The binder covered a largely helical surface of a bacterial GIY-YIG domain-containing protein, where charged and nonpolar side chains lie among adjoining loops. All structures and binding effects described here were computed rather than measured.

Target sequence: MARRPHYHVYVIELSKDVLLEPRFRKSNPDYVEGQPCVYVGMTGLDPDVRFDKHKAGIQANRYVTKYGLRLLPDLYEGFNPMRYEDAQAREVEIGIDLRSAGFGVWQA

Starting minibinder sequence: SDAERAERAAREMARLRRRMERVERDIDRVERRLRSASGRERRRLERELAALEARLKRLSREYASVHKEWIYARARIKRQQ

Here is the predicted structure of the unmutated complex.
């Protein structure tokens, strides 16, 4: 029986103020000054709905609640939707690729 | 230029996305038919579904590669301030 893809990866821009967080800096030793800072996540919800839940502090990542600015659909919309396992792999891959480009990245 | 590379990457991503959407529609059609299929017809549809899923996976990988190129071009643009 086939499983319908309904999982989404997403990328949220974070305020550069997140660079004041020591754990964020420690996770991003190769950050290039001036590059974006982002959160990369996965959800079974519409990314817009998930973003709103983050900003409201509902099952939220604290950096997204505090520093989240907006979704960056250009970085993720073409992968969605996916089966759960595929979305997990994409989330990891996106994080790796962005860090290699000098982005600051947070993933849960 | 980085701007030209990003533009080319965006066009290629859009082309790949359209191809993936067509494959997804074909997957949906086959899955609908599988709900009531049996015997030889069911086995044939299962093979067709597997081929479609493999195609979608290849297209997703191609899309991810082009998306990386787009990200890199964008990263370079921002470094230039």
């Amino acid at each position: 029986m086939a499983r319908r893809p309904h999982y989404h990866v997403y990328v949220i821009e974070l305020s550069k103020d997140v660079l004041l967080e020591p754990r964020f800096r420690k996770s991003n030793p190769d950050y290039v000054e001036g590059q974006p800072c982002v959160y990369v996540g996965m959800t079974g919800l519409d990314p817009d709905v998930r973003f709103d839940k983050h900003k409201a502090g509902i099952q939220a990542n604290r950096y997204v609640t505090k520093y989240g600015l907006r979704l960056l659909p250009d970085l993720y919309e073409g992968f969605n939707p996916m089966r759960y396992e595929d979305a997990q792999a994409r989330e990891v891959e996106i994080g790796i690729d962005l860090r290699s480009a000098g982005f600051g990245v947070w993933q849960a | 230029s980085d701007a030209e590379r990003a533009e080319r990457a965006a066009r290629e991503m859009a082309r790949l996305r359209r191809r993936m959407e067509r494959v997804e529609r074909d997957i949906d059609r086959v899955e609908r038919r599988l709900r009531s299929a049996s015997g030889r017809e069911r086995r044939r549809l299962e093979r067709e579904l597997a081929a479609l899923e493999a195609r979608l996976k290849r297209l997703s990988r191609e899309y991810a590669s082009v998306h990386k190129e787009w990200i890199y071009a964008r990263a370079r643009i921002k470094r230039q301030q």

Every mutation was made in the binder, on the best design so far, termed the reference.

## Trial 1: L56R, Y63Q, A75G

L56R, Y63Q and A75G altered helix 2 of the starting design, which had no reliable pose from which to read contacts. The combination was predicted to be beneficial and became the reference. R56 formed a salt bridge with target D86 and lay against the like-charged R83. Q63 hydrogen-bonded to the target G78 backbone and rested on F79, while G75 grazed target Q35. No single mutation could be credited.

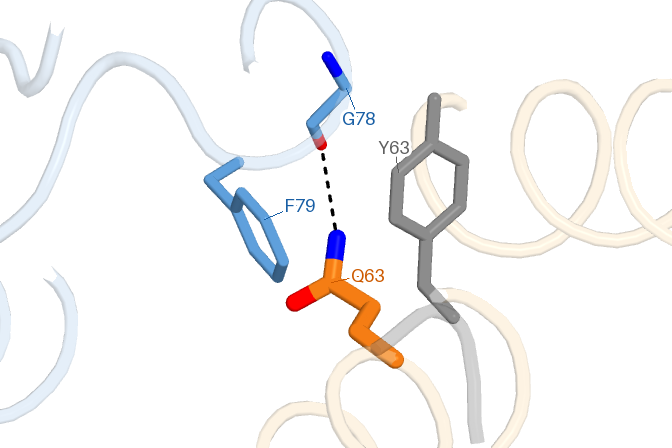
Y63Q beside target G78 and F79, with the old side chain gray, the new one orange and target residues blue. Each close-up shows one of several predicted models, with close polar atoms joined by dashes; only those that persist from model to model count as bonds in the text.

## Trial 2: E53Q

E53Q removed the charge from a helix 2 glutamate that paired with target R83. It was predicted to be deleterious. The binder could no longer be placed reliably, suggesting that an amide could not substitute in this salt bridge.

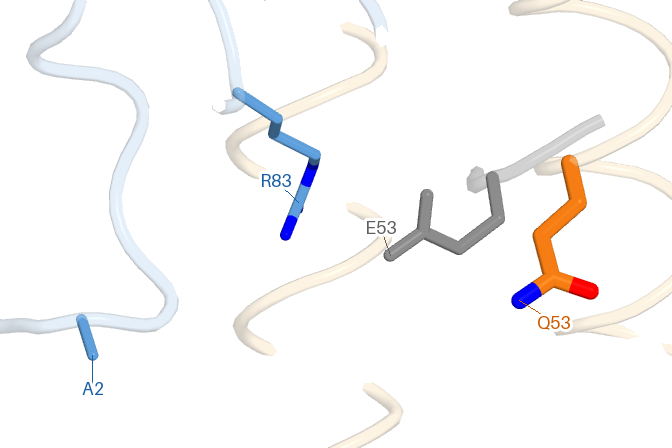
E53Q with target A2 and R83.

## Trial 3: Q63R

Q63R replaced the glutamine contacting the target G78 backbone and F79. The predicted effect was deleterious. No dependable pose emerged, perhaps because the longer, charged arginine could not reproduce the hydrogen bond's geometry.

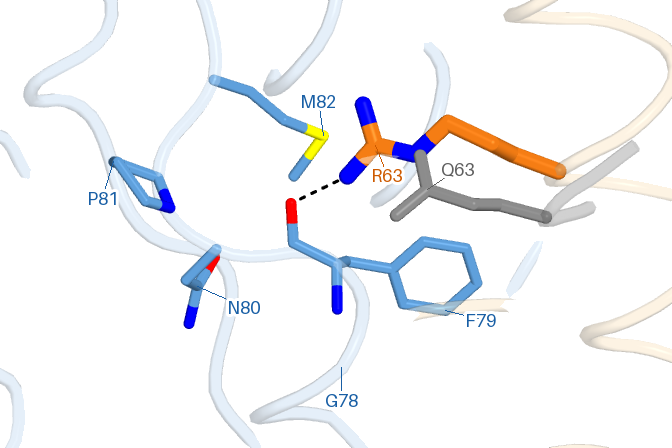
Q63R with target G78 through M82.

## Trial 4: Y72F

Y72F removed the hydroxyl from a helix 2 ring resting on target S100 and A101. Predicted to be beneficial, it was carried forward. F72 kept both contacts, although binder D28 stopped packing against target R4. The contacts did not explain the gain.

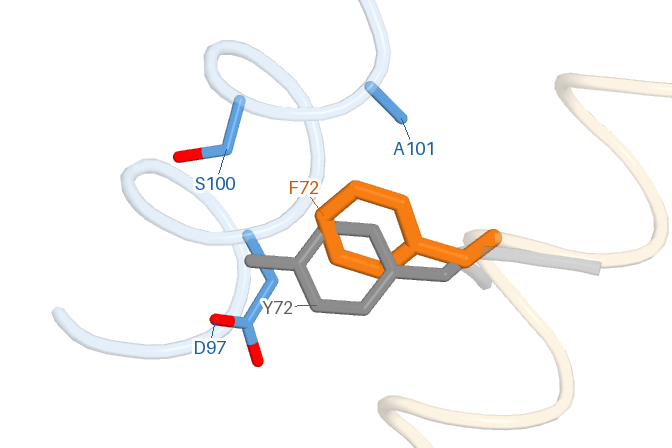
Y72F with target D97, S100 and A101.

## Trial 5: R56L, K68A

In helix 2, R56L replaced the arginine contacting target R83 and D86, and K68A shortened a lysine lying against target D97. Together they were predicted to be strongly deleterious. The pose became uncertain, possibly through loss of positive charge near either aspartate.

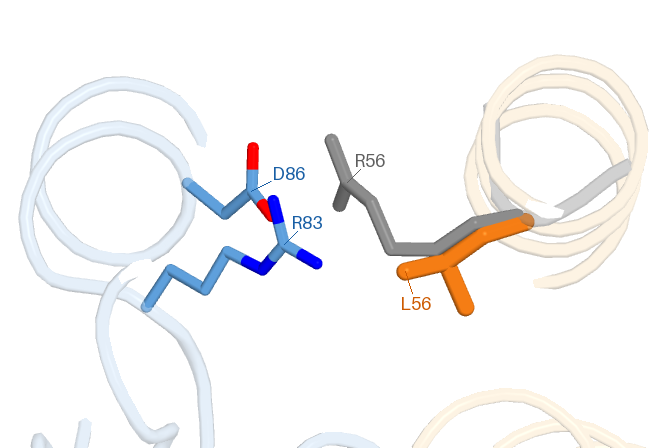
R56L with target R83 and D86, the variant superimposed on the earlier design's pose.

## Trial 6: R56L

R56L was next made alone, at the arginine paired with target D86. It too was predicted to be strongly deleterious. The binder lacked a reliable pose even with K68 intact, suggesting that the salt bridge outweighed any repulsion from target R83.

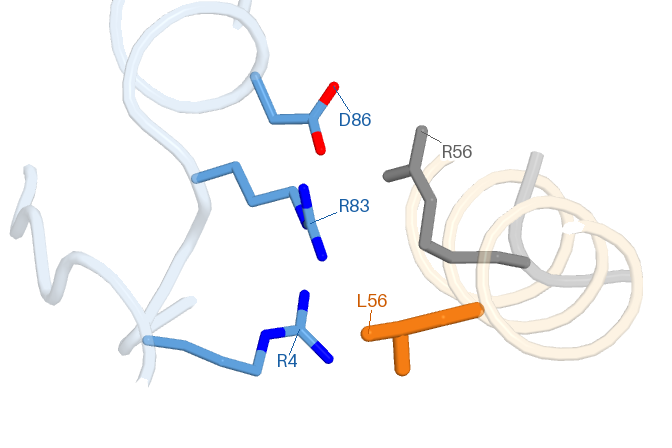
R56L with target R4, R83 and D86.

## Trial 7: E24M, G75L

E24M replaced a helix 1 glutamate that touched target P5 and paired with R83. G75L added a side chain where the binder backbone now hydrogen-bonded to target Q35. A strongly deleterious effect was predicted, with no trustworthy pose. Crowding by leucine was plausible, but neither mutation was isolated.

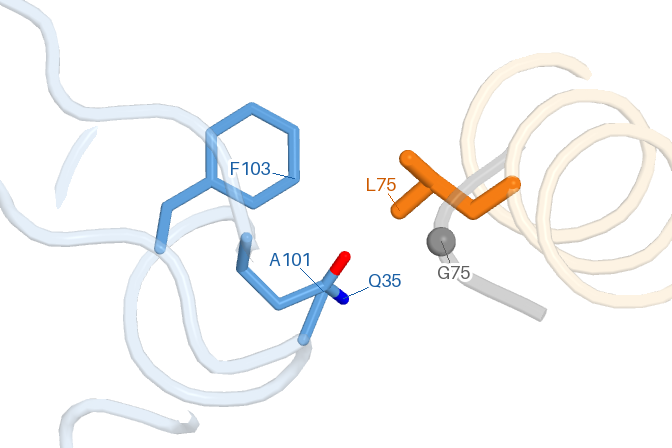
G75L with target Q35, A101 and F103.

## Trial 8: G75A

G75A added one methyl group to the glycine bonded to target Q35. This was predicted to be strongly deleterious. The binder's placement became unreliable, suggesting that the close backbone approach left no room for a side chain.

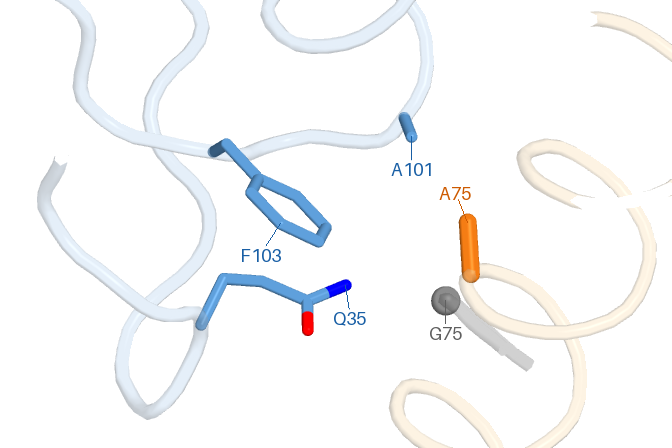
G75A with target Q35, A101 and F103.

## Trial 9: W70F

W70F reduced the size of a helix 2 aromatic residue lying on target D74 and L75. The mutation was predicted to be beneficial and entered the reference. F70 retained both contacts. Binder R74 gained a salt bridge to target D74 and contact with L75, and binder K78 reached target P36. The smaller ring may have let the helix settle closer.

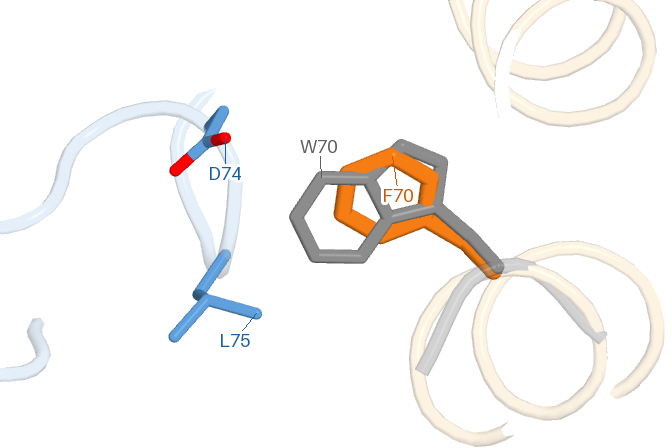
W70F with target D74 and L75.

## Trial 10: Q63W

Q63W substituted an indole for the amide contacting target G78 and F79. Its predicted effect was strongly deleterious. W63 touched target Y76, G78 and F79 without the hydrogen bond, and the pose shifted. Despite new contacts elsewhere, binder M13 left target G78 and F79, and binder E24 left target P5, probably displaced by the added bulk.

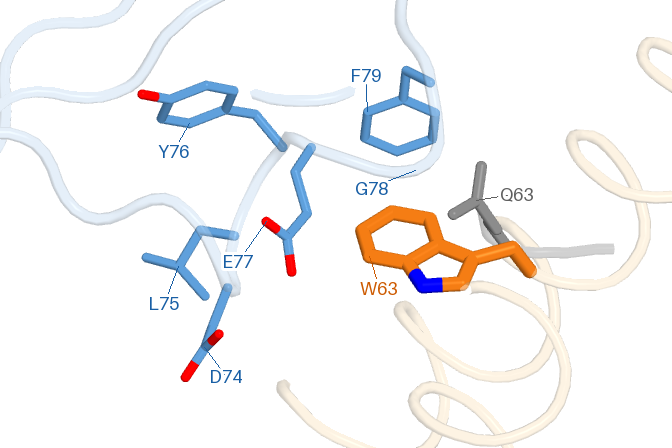
Q63W with target D74 through F79, the old binder superimposed on the new pose.

## Trial 11: F70N

F70N exchanged the ring on target D74 and L75 for a small amide and was predicted to be deleterious. N70 hydrogen-bonded to the target D74 backbone. Binder R74 moved its packing from target L75 to D74, and binder R79 lost a hydrogen bond to target A101. The new bond apparently did not offset reduced nonpolar contact with target L75.

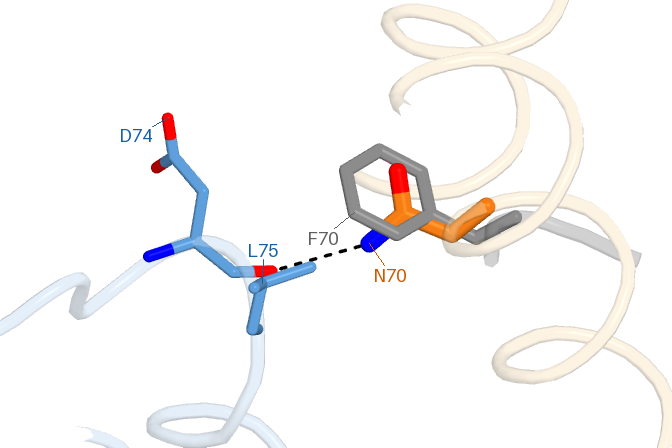
F70N with target D74 and L75.

## Trial 12: G75A, K78R

G75A, at the backbone contact with target Q35, was combined with K78R, at the helix 2 lysine touching target P36. The pair was predicted to be strongly deleterious and gave no dependable pose. G75A alone had done likewise, so the effect of K78R remained unknown.

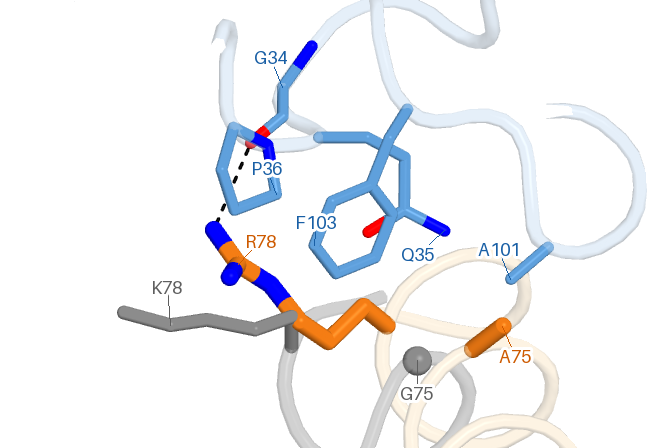
K78R and G75A with target G34, Q35, P36, A101 and F103.

## Trial 13: K78Y

K78Y replaced the lysine on target P36 with an aromatic residue. It was predicted to be beneficial and was retained. Y78 contacted both target P36 and F103, nonpolar partners that probably suited a ring. Binder R74 and R79 stopped packing against target L75 and Q35, respectively.

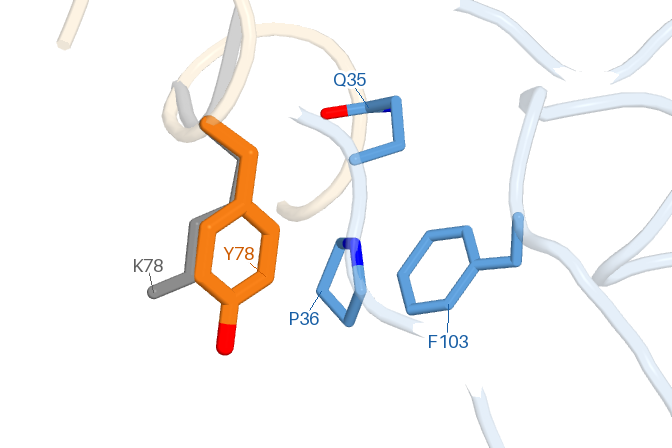
K78Y with target Q35, P36 and F103.

## Trial 14: E24F, R74L

E24F replaced the glutamate contacting target P5 and R83, and R74L replaced the helix 2 arginine paired with target D74. The predicted effect was beneficial, and both joined the reference. F24 lay against target P5 and R83, and L74 against target L75. Packing apparently more than repaid two lost salt bridges, though the separate contributions were unresolved.

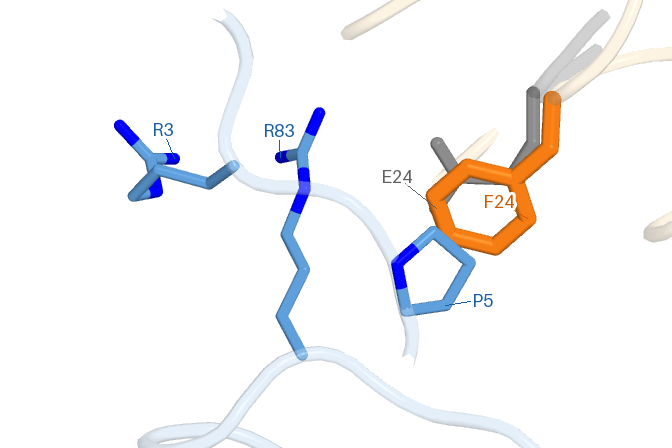
E24F with target R3, P5 and R83.

## Trial 15: Q63Y

Q63Y restored the starting residue where glutamine contacted target G78 and F79. The reversion was predicted to be strongly deleterious. Y63 preserved the hydrogen bond and touched both residues, but binder M13 lost them, and binder R56 stopped packing against target R83. As with tryptophan, a large ring seemed to displace M13.

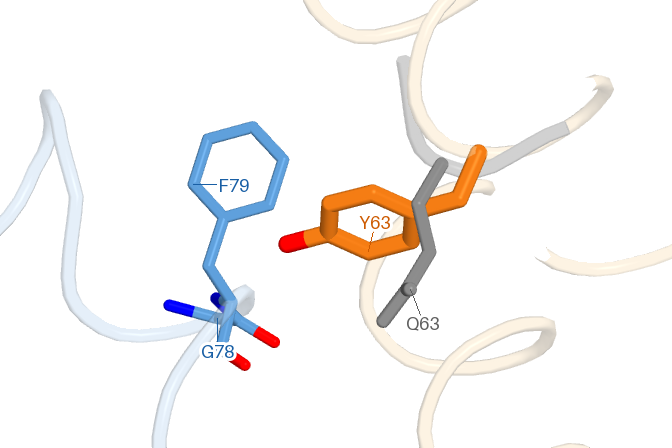
Q63Y with target G78 and F79.

## Trial 16: S60Y

S60Y enlarged a helix 2 serine that hydrogen-bonded to target R90. It was predicted to be neutral and was not adopted. Y60 lay against target M82, D86 and R90 and hydrogen-bonded to the latter two. Why these added contacts brought no gain was unclear.

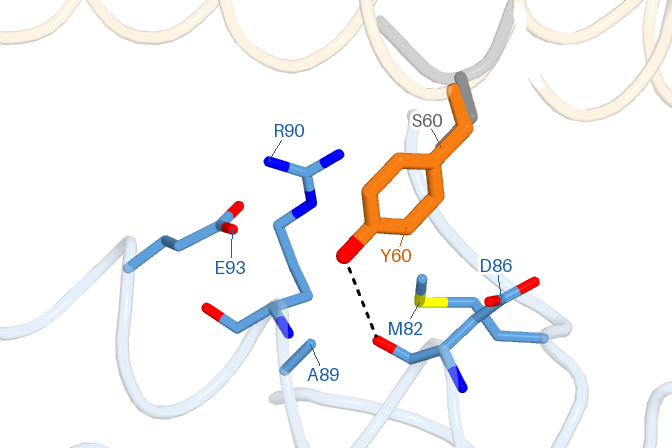
S60Y with target M82, D86, A89, R90 and E93.

## Trial 17: F24M, R56P, Y78I

F24M replaced the ring on target P5 and R83, R56P the partner of target D86, and Y78I the ring on target P36 and F103. The set was predicted to be deleterious. M24 kept only target P5, P56 made no persistent contact, and I78 touched target Q35 and P36. Binder E53 also lost its salt bridge. Proline may have distorted helix 2, but its effect was not isolated.

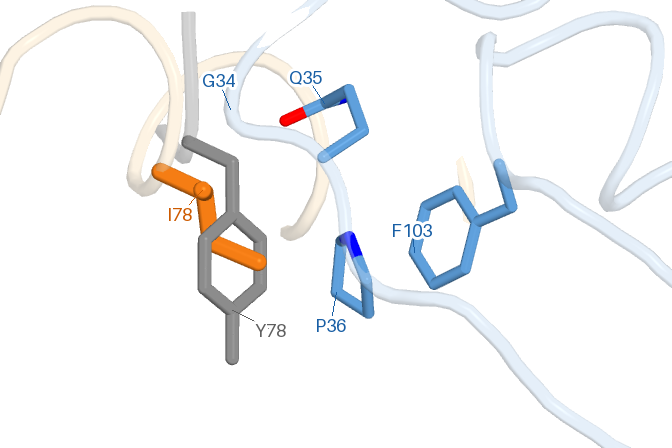
Y78I with target G34, Q35, P36 and F103.

## Trial 18: F72T

F72T put a small polar residue in place of the ring on target S100 and A101. The predicted effect was neutral, leaving the reference unchanged. T72 had no lasting target contact, while binder R17 gained a hydrogen bond to the target N80 backbone. Either the ring contributed little or this bond may have compensated.

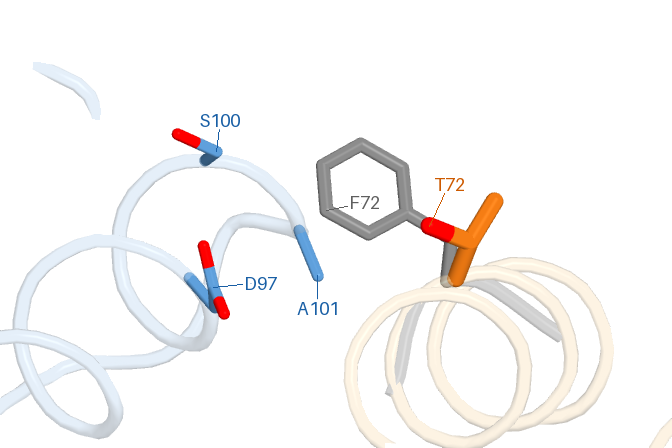
F72T with target D97, S100 and A101.

## Final design and target preferences

The best design, from trial 14, carried E24F, L56R, Y63Q, W70F, Y72F, R74L, A75G and K78Y. Collectively, these mutations were predicted to be strongly beneficial relative to the start, and the interface was modelled with confidence.

Final sequence: SDAERAERAAREMARLRRRMERVFRDIDRVERRLRSASGRERRRLERELAALEARRKRLSREQASVHKEFIFALGRIYRQQ

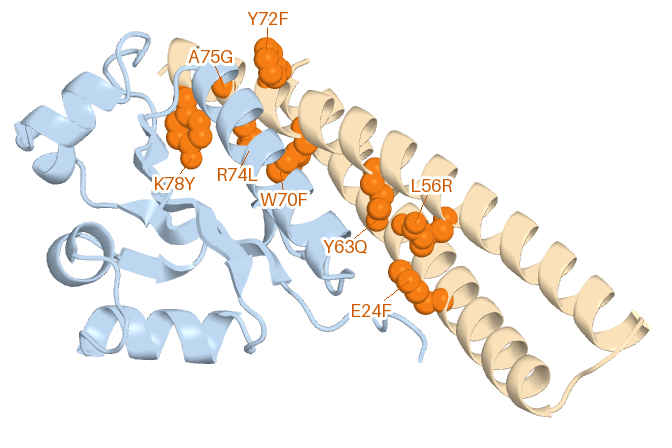
The final complex, with the target pale blue, the binder pale orange and side chains differing from the start as orange spheres.

The predictions favored an interface carried mainly by binder helix 2, with glutamate at 53 and arginine at 56 opposite target R83 and D86, glutamine at 63 against the target G78 backbone, and glycine at 75 beside target Q35. Around these, they favored phenylalanine at 70 on target L75, tyrosine at 78 on target P36 and F103, and, jointly, nonpolar side chains at 24 and 74. Binder positions 60 and 72 tolerated changes in size. The predictions argued against removing the charge at 53 or 56, placing arginine or a large ring at 63, using tryptophan or asparagine at 70, and adding even a methyl group at 75.